The target is a WYL domain-containing protein from Paenibacillus: MERYIGHIIEVIYLDIDNKTKQRRIEVLMVENGLVKAFCHQRQALRMIRIENILAVKQVSVSSRVS

The starting binder is an antibody Fv, with heavy and light variable domains: VH: QVQLVQSGAEVKKPGSSVKVSCKASGYVSDRNAVSWVRQAPGQGLEYLGYIIPLVDYSNYNEKFKGRVTITADKSTSTAYMELSSLRSEDTAVYYCARIIEDKKRGTTRMVWGQGTMVTVSS VL: DVVMTQSPLSLPVTLGQPASISCRSSQSLLLGNGETSLNWFQQRPGQSPRRLIYKMSTRESGVPDRFSGSGSGTDFTLKISRVEAEDVGVYYCMQHLGSFRTFGQGTKLEIK

The site centers on the target's His40–Gln41–Arg42 loop and nearby strands. The heavy chain covers target Phe38, Gln43, Leu45 and Arg46, while the light chain meets the loop and reaches target Gln22 and Arg24. Numbering is sequential along each chain, and binder residues are labeled heavy or light.

Every structure and effect here comes from a computational prediction of the interface, not from measurement. Each design is compared with its parent, the best design up to that point.

## Light position 33

What does light Asn33→His do to affinity? It lowers predicted affinity, so the parent stays. In CDR-L1, asparagine rests against target Gln22 and hydrogen-bonds to its backbone. Histidine may fit that spot poorly, but its modelled complex is too uncertain to tell.

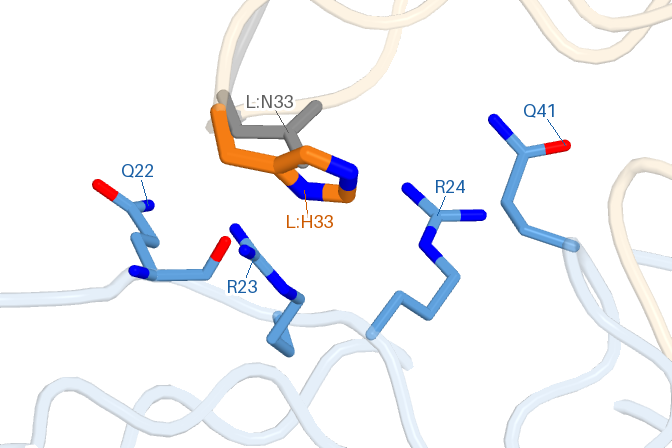
Light Asn33→His, with the old side chain gray, the new one orange, and target Gln22, Arg23, Arg24 and Gln41 blue. The close-ups each come from a single predicted structure, whose polar contacts are dashed; the description keeps to bonds found in a majority of the models.

## Heavy position 106

Might heavy Gly106→Asp bind more poorly? No, it is predicted to bind far better and becomes the parent. This CDR-H3 glycine has no lasting target contact, whereas aspartate forms salt bridges with target Arg23 and Arg42. Pairing one carboxylate with two positive charges probably explains the gain. Elsewhere, heavy Tyr57 picks up target Arg64, and heavy Tyr50 loses its hydrogen bond to target Glu26.

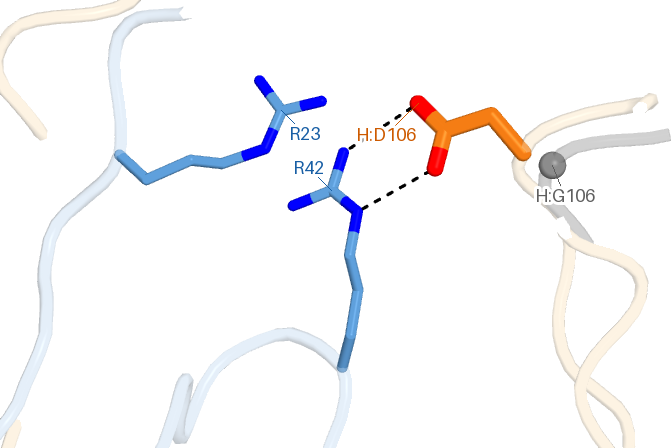
Heavy Gly106→Asp beside target Arg23 and Arg42.

## Heavy 32 and light 101

Is heavy Asn32→Gln + light Arg101→Ala likely to strengthen binding? No, the prediction is neutral, and the pair is set aside. The two positions give up hydrogen bonds to the target's Gln43 backbone and His40, respectively, and light Glu35 loses its salt bridge. The contacts don't explain why this costs so little.

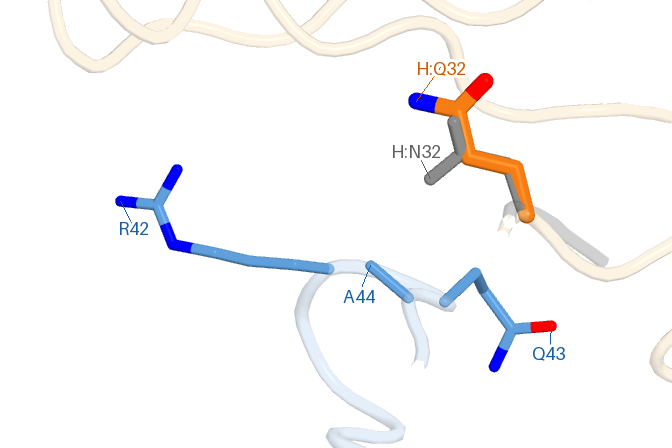
Heavy Asn32→Gln near target Arg42, Gln43 and Ala44.

## Proline at light 99

Should light Ser99→Pro count as a gain-of-binding variant? No, predicted binding is similar, and serine stays. Proline trades this CDR-L3 position's hydrogen bond to target Glu26 for contact with target His40. Heavy Tyr50 regains its own bond to that glutamate, perhaps compensating.

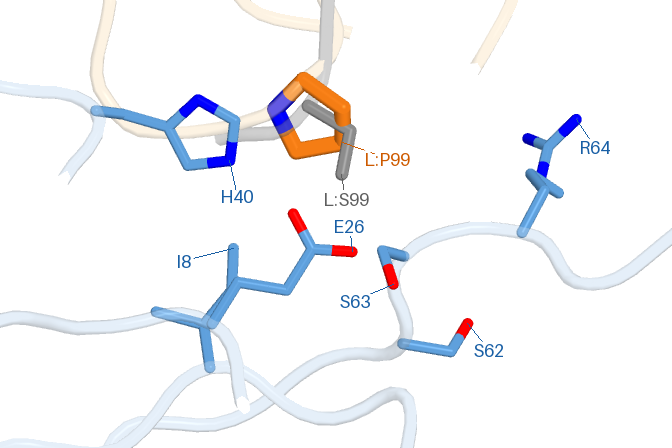
Light Ser99→Pro with target Ile8, Glu26 and His40.

## Glutamate at light 99

Should we expect light Ser99→Glu to boost binding? No, expect no real change, so the parent stands. The hydrogen bond to target Glu26 gives way to two neighboring negative charges. That looks unfavorable, and the contacts leave the tolerance unexplained.

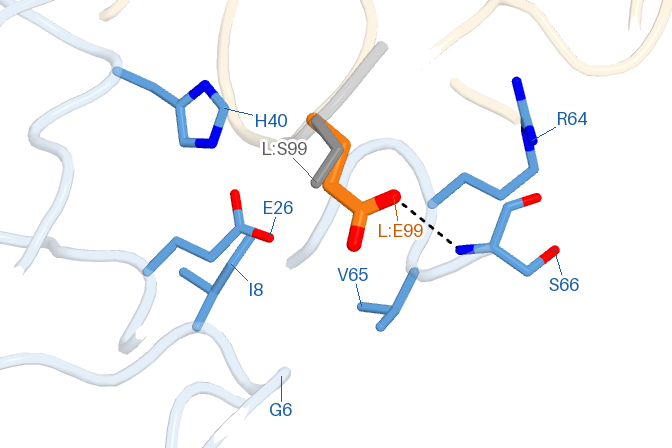
Light Ser99→Glu near target Glu26, His40 and Arg64.

## Light 98 and 99

How does light Gly98→Asn + light Ser99→Pro alter the interaction? It leaves the computed strength about the same, and neither is kept. Glycine's backbone bond to target His40 goes, as does serine's bond to target Glu26. Proline settles against target Ile8, His40 and Ser63, which may offset the losses.

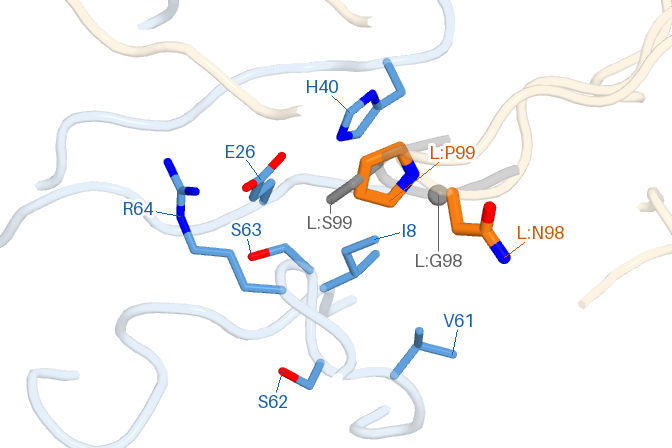
Light Gly98→Asn + light Ser99→Pro with target Ile8, Glu26, His40 and Ser63.

## Light 37 and 99

What happens to affinity with light Ser37→Arg + light Ser99→Arg? Predicted affinity falls sharply, and both are dropped. The serines hydrogen-bond to target Gln41 and Glu26, respectively, while the arginine variant cannot be placed reliably. Light 99 has tolerated other changes, so crowding at light 37 is plausible, though neither arginine is tested alone.

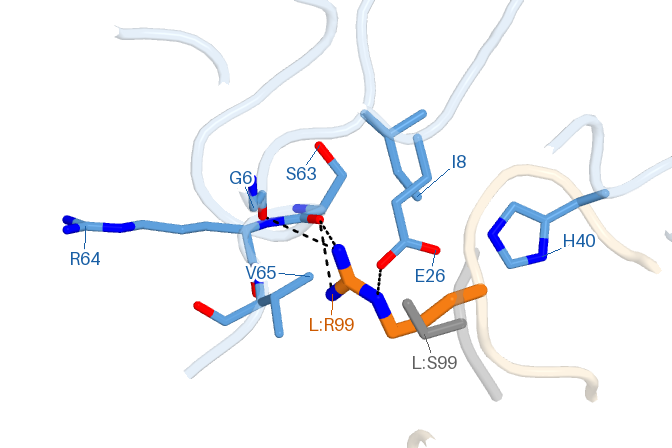
Light Ser99→Arg near target Ile8, Glu26 and His40.

## Light position 98

Might light Gly98→Ser weaken binding? No, binding is expected to be similar, and glycine stays. Serine only grazes target Ile8, His40 and Ser63. Glycine's backbone bond to that histidine disappears, suggesting it is dispensable.

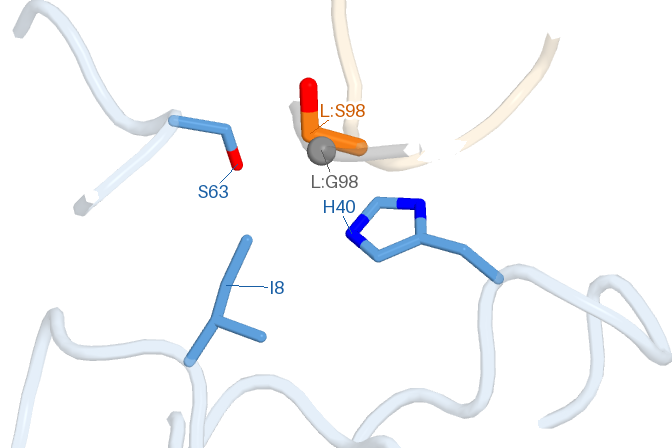
Light Gly98→Ser beside target Ile8, His40 and Ser63.

## Heavy 101 and light 98

Is heavy Glu101→Thr + light Gly98→Ala likely to tighten binding? No, predicted binding is much weaker, so the parent remains. Threonine cannot keep glutamate's salt bridge from CDR-H3 to target Arg46, and alanine loses the backbone bond to target His40. Since serine is tolerated at light 98, the salt bridge is the likelier cause, but this pair cannot prove it.

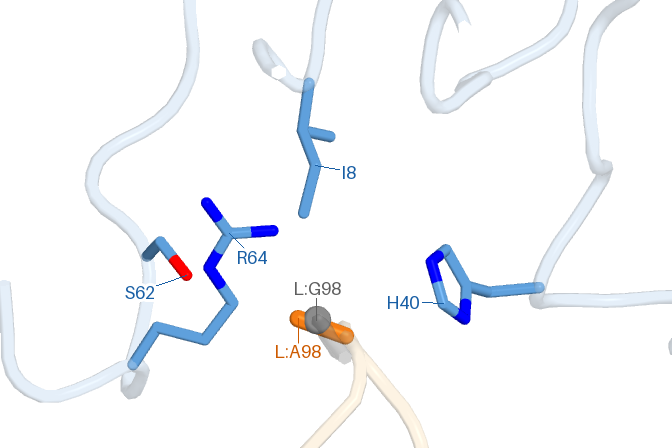
Light Gly98→Ala with target Ile8, His40, Ser62 and Arg64.

## Arginine at light 33

Does light Asn33→Arg qualify as a gain-of-binding variant? No, it is predicted to lose binding and is dropped. Arginine makes a salt bridge with target Glu10 but gives up the bond to target Gln22's backbone, while light Gly32 loses its own bond to that glutamate. With histidine also faring worse, compact asparagine seems to suit this loop.

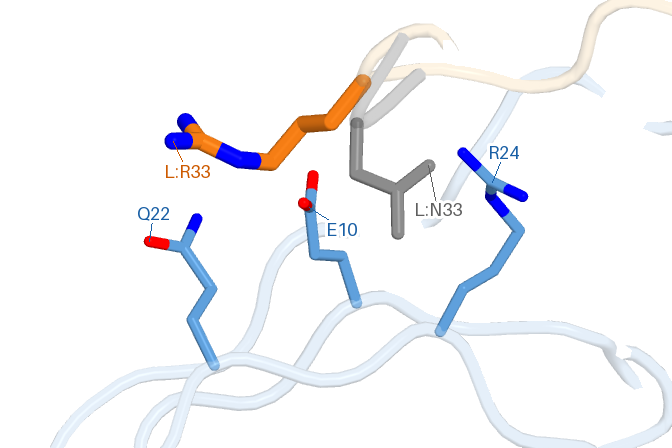
Light Asn33→Arg with target Glu10, Gln22 and Arg24, the old binder overlaid on the new pose.

## Light position 37

Should we expect a boost from light Ser37→Tyr? No, expect a steep decline, so serine stays. The ring lies against target His40 and Gln41, replacing serine's hydrogen bond to the latter. Light Leu31, light Gly32 and heavy Asn32 all lose contacts, suggesting that bulk here disturbs how both chains sit.

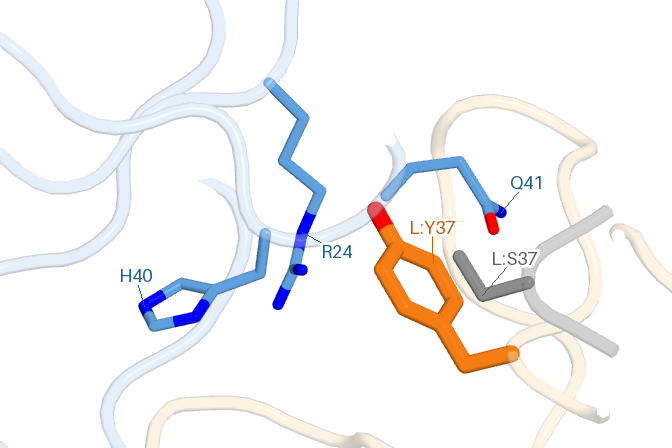
Light Ser37→Tyr beside target Arg24, His40 and Gln41.

## Light position 96

How does light His96→Asn change the interaction? The modelled interaction is enhanced, making this the parent. Histidine bonds to the backbone of target His40 and leans on target Gln41. With asparagine, the backbones of both light 96 and light Leu97 hydrogen-bond to that glutamine, although light Thr36 lets go of it. The smaller side chain may help CDR-L3 settle around the target loop.

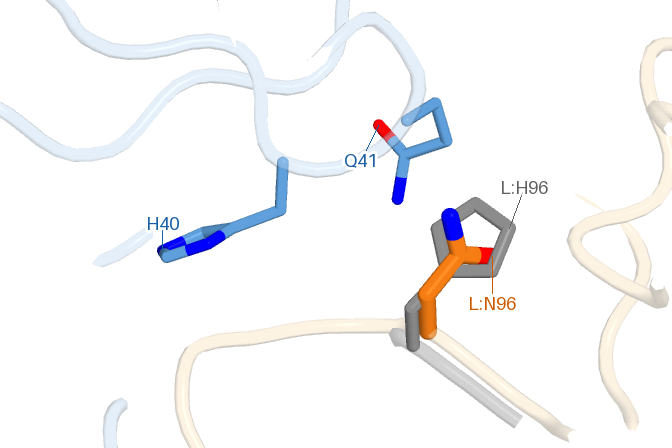
Light His96→Asn with target His40 and Gln41.

## Heavy position 54

What does heavy Leu54→Tyr do to affinity? Predicted affinity is essentially unchanged, and leucine stays. Tyrosine rests on target Leu45 and Met47, which the CDR-H2 leucine only brushes. Covering more of this hydrophobic surface apparently adds little.

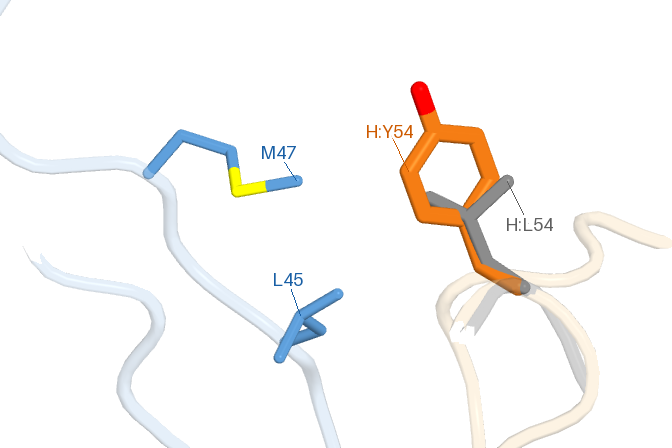
Heavy Leu54→Tyr beside target Leu45 and Met47.

## Light 35 and 98

Might light Glu35→Asp + light Gly98→Ala bind more poorly? Yes, far poorer binding is expected, and neither is kept. Aspartate, one carbon shorter, loses the salt bridge to target Arg42, while light 98's faint contacts are unchanged. Reach may matter, but that bridge also vanishes in an earlier neutral design, and this alanine now appears in two large declines, so the cause remains open.

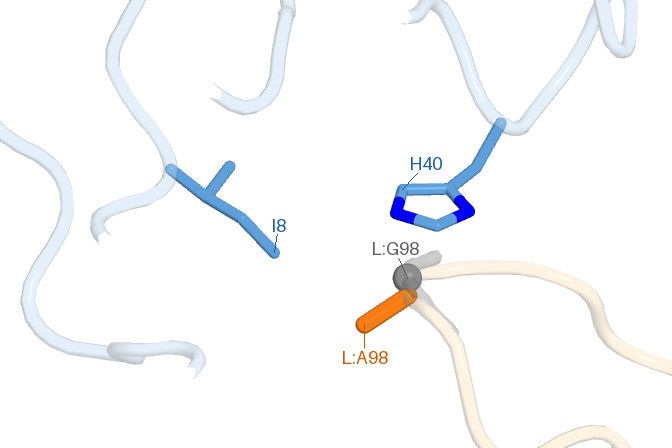
Light Gly98→Ala near target Ile8 and His40.

## Heavy 55 and light 100

Is heavy Val55→Ile + light Phe100→Glu likely to strengthen binding? Yes, a gain is predicted, and both pass into the parent. Isoleucine keeps valine's contact with target Leu45 and offers more hydrophobic surface. Glutamate replaces a ring that skims target Arg64 but finds no stable partner, and light Ser99 loses its bond to target Glu26. The contacts don't reveal which mutation helps.

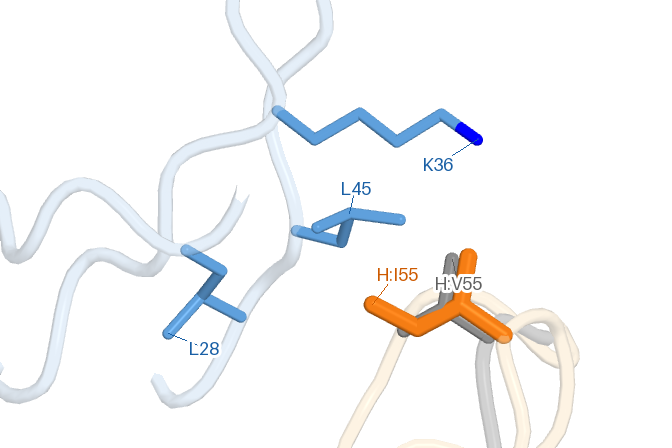
Heavy Val55→Ile with target Leu28, Lys36 and Leu45.

## Heavy position 57

Should heavy Tyr57→Thr be considered a gain? No, computed binding is about level, and tyrosine stays. Threonine gives up the ring's contact with target Leu28 and scarcely reaches target Met29. Heavy Leu54 now sits against target Leu45, possibly making up the difference.

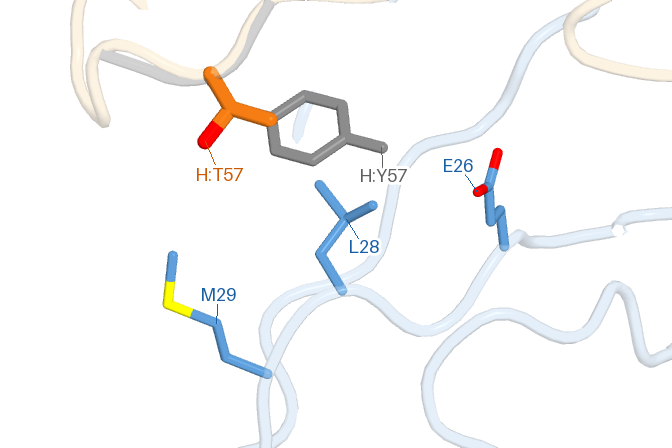
Heavy Tyr57→Thr near target Glu26, Leu28 and Met29.

## Heavy 99 and light 97

Should we expect heavy Ile99→Glu + light Leu97→Ile to boost binding? No, expect a decline, so the parent holds. Glutamate still touches target Gln43 but puts a charge where a nonpolar group was. Light 97 keeps its backbone bond to target Gln41 and loses the one to target Arg24, and light Glu35's salt bridge also goes. Either mutation could be responsible.

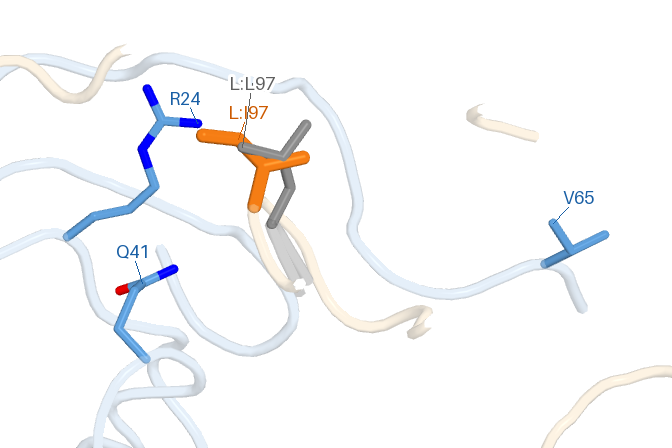
Light Leu97→Ile with target Arg24, Gln41 and Val65.

## Heavy position 30

How does heavy Asp30→Leu affect the interaction? It is predicted to leave it much the same, and aspartate stays. Neither side chain makes a consistent target contact from this CDR-H1 position, which probably explains the indifference.

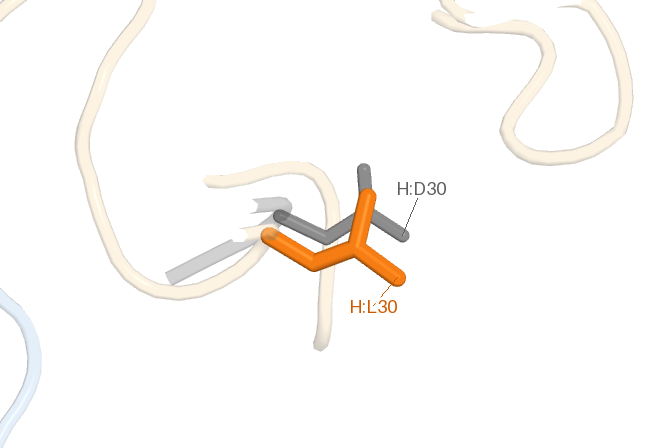
Heavy Asp30→Leu, with no target residue near enough to draw.

## What this target wants

The best design overall carries heavy Val55→Ile + heavy Gly106→Asp + light His96→Asn + light Phe100→Glu: VH: QVQLVQSGAEVKKPGSSVKVSCKASGYVSDRNAVSWVRQAPGQGLEYLGYIIPLIDYSNYNEKFKGRVTITADKSTSTAYMELSSLRSEDTAVYYCARIIEDKKRDTTRMVWGQGTMVTVSS VL: DVVMTQSPLSLPVTLGQPASISCRSSQSLLLGNGETSLNWFQQRPGQSPRRLIYKMSTRESGVPDRFSGSGSGTDFTLKISRVEAEDVGVYYCMQNLGSERTFGQGTKLEIK

It is predicted to bind far better than the start, and its interface is modelled with confidence.

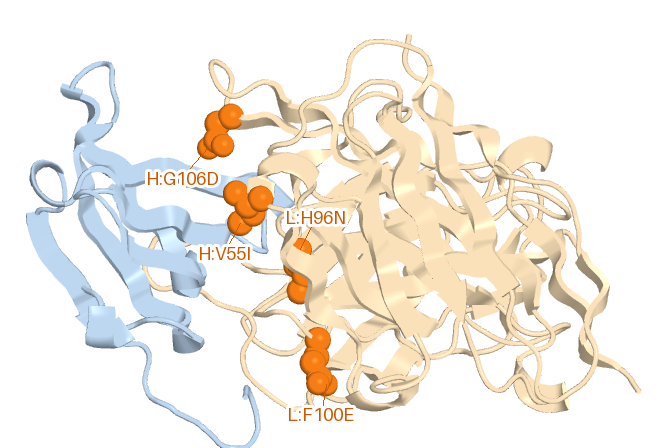
The final complex, with the target pale blue, the binder pale orange and the mutated side chains as orange spheres.

The predictions favor acidic side chains facing the target's arginines. The clearest case is heavy Asp106, which bridges target Arg23 and Arg42. Heavy Glu101 and light Glu35 pair with target Arg46 and Arg42 and look worth keeping, though that evidence comes from double mutations that both include light Gly98→Ala.

Around target Gln22, His40 and Gln41, they favor small hydrogen-bonding residues: light Asn33, Ser37 and Asn96. The larger alternatives at these positions all fare worse, even when they add a salt bridge or an aromatic contact.

The favored design also covers target Phe38 and Leu45 with heavy Tyr50, Ile52 and Ile55, sets nonpolar heavy Ile99 against target Gln43, and pairs the backbone of heavy Arg31 and Ala33 with the target strand. The single mutations at heavy 30, 54 and 57 and light 98 and 99 make little difference. For predicted binding, the things to avoid are bulk at light 33 and 37 and, more tentatively, a charge at heavy 99 or the shortening or removal of acids that reach the target's arginines.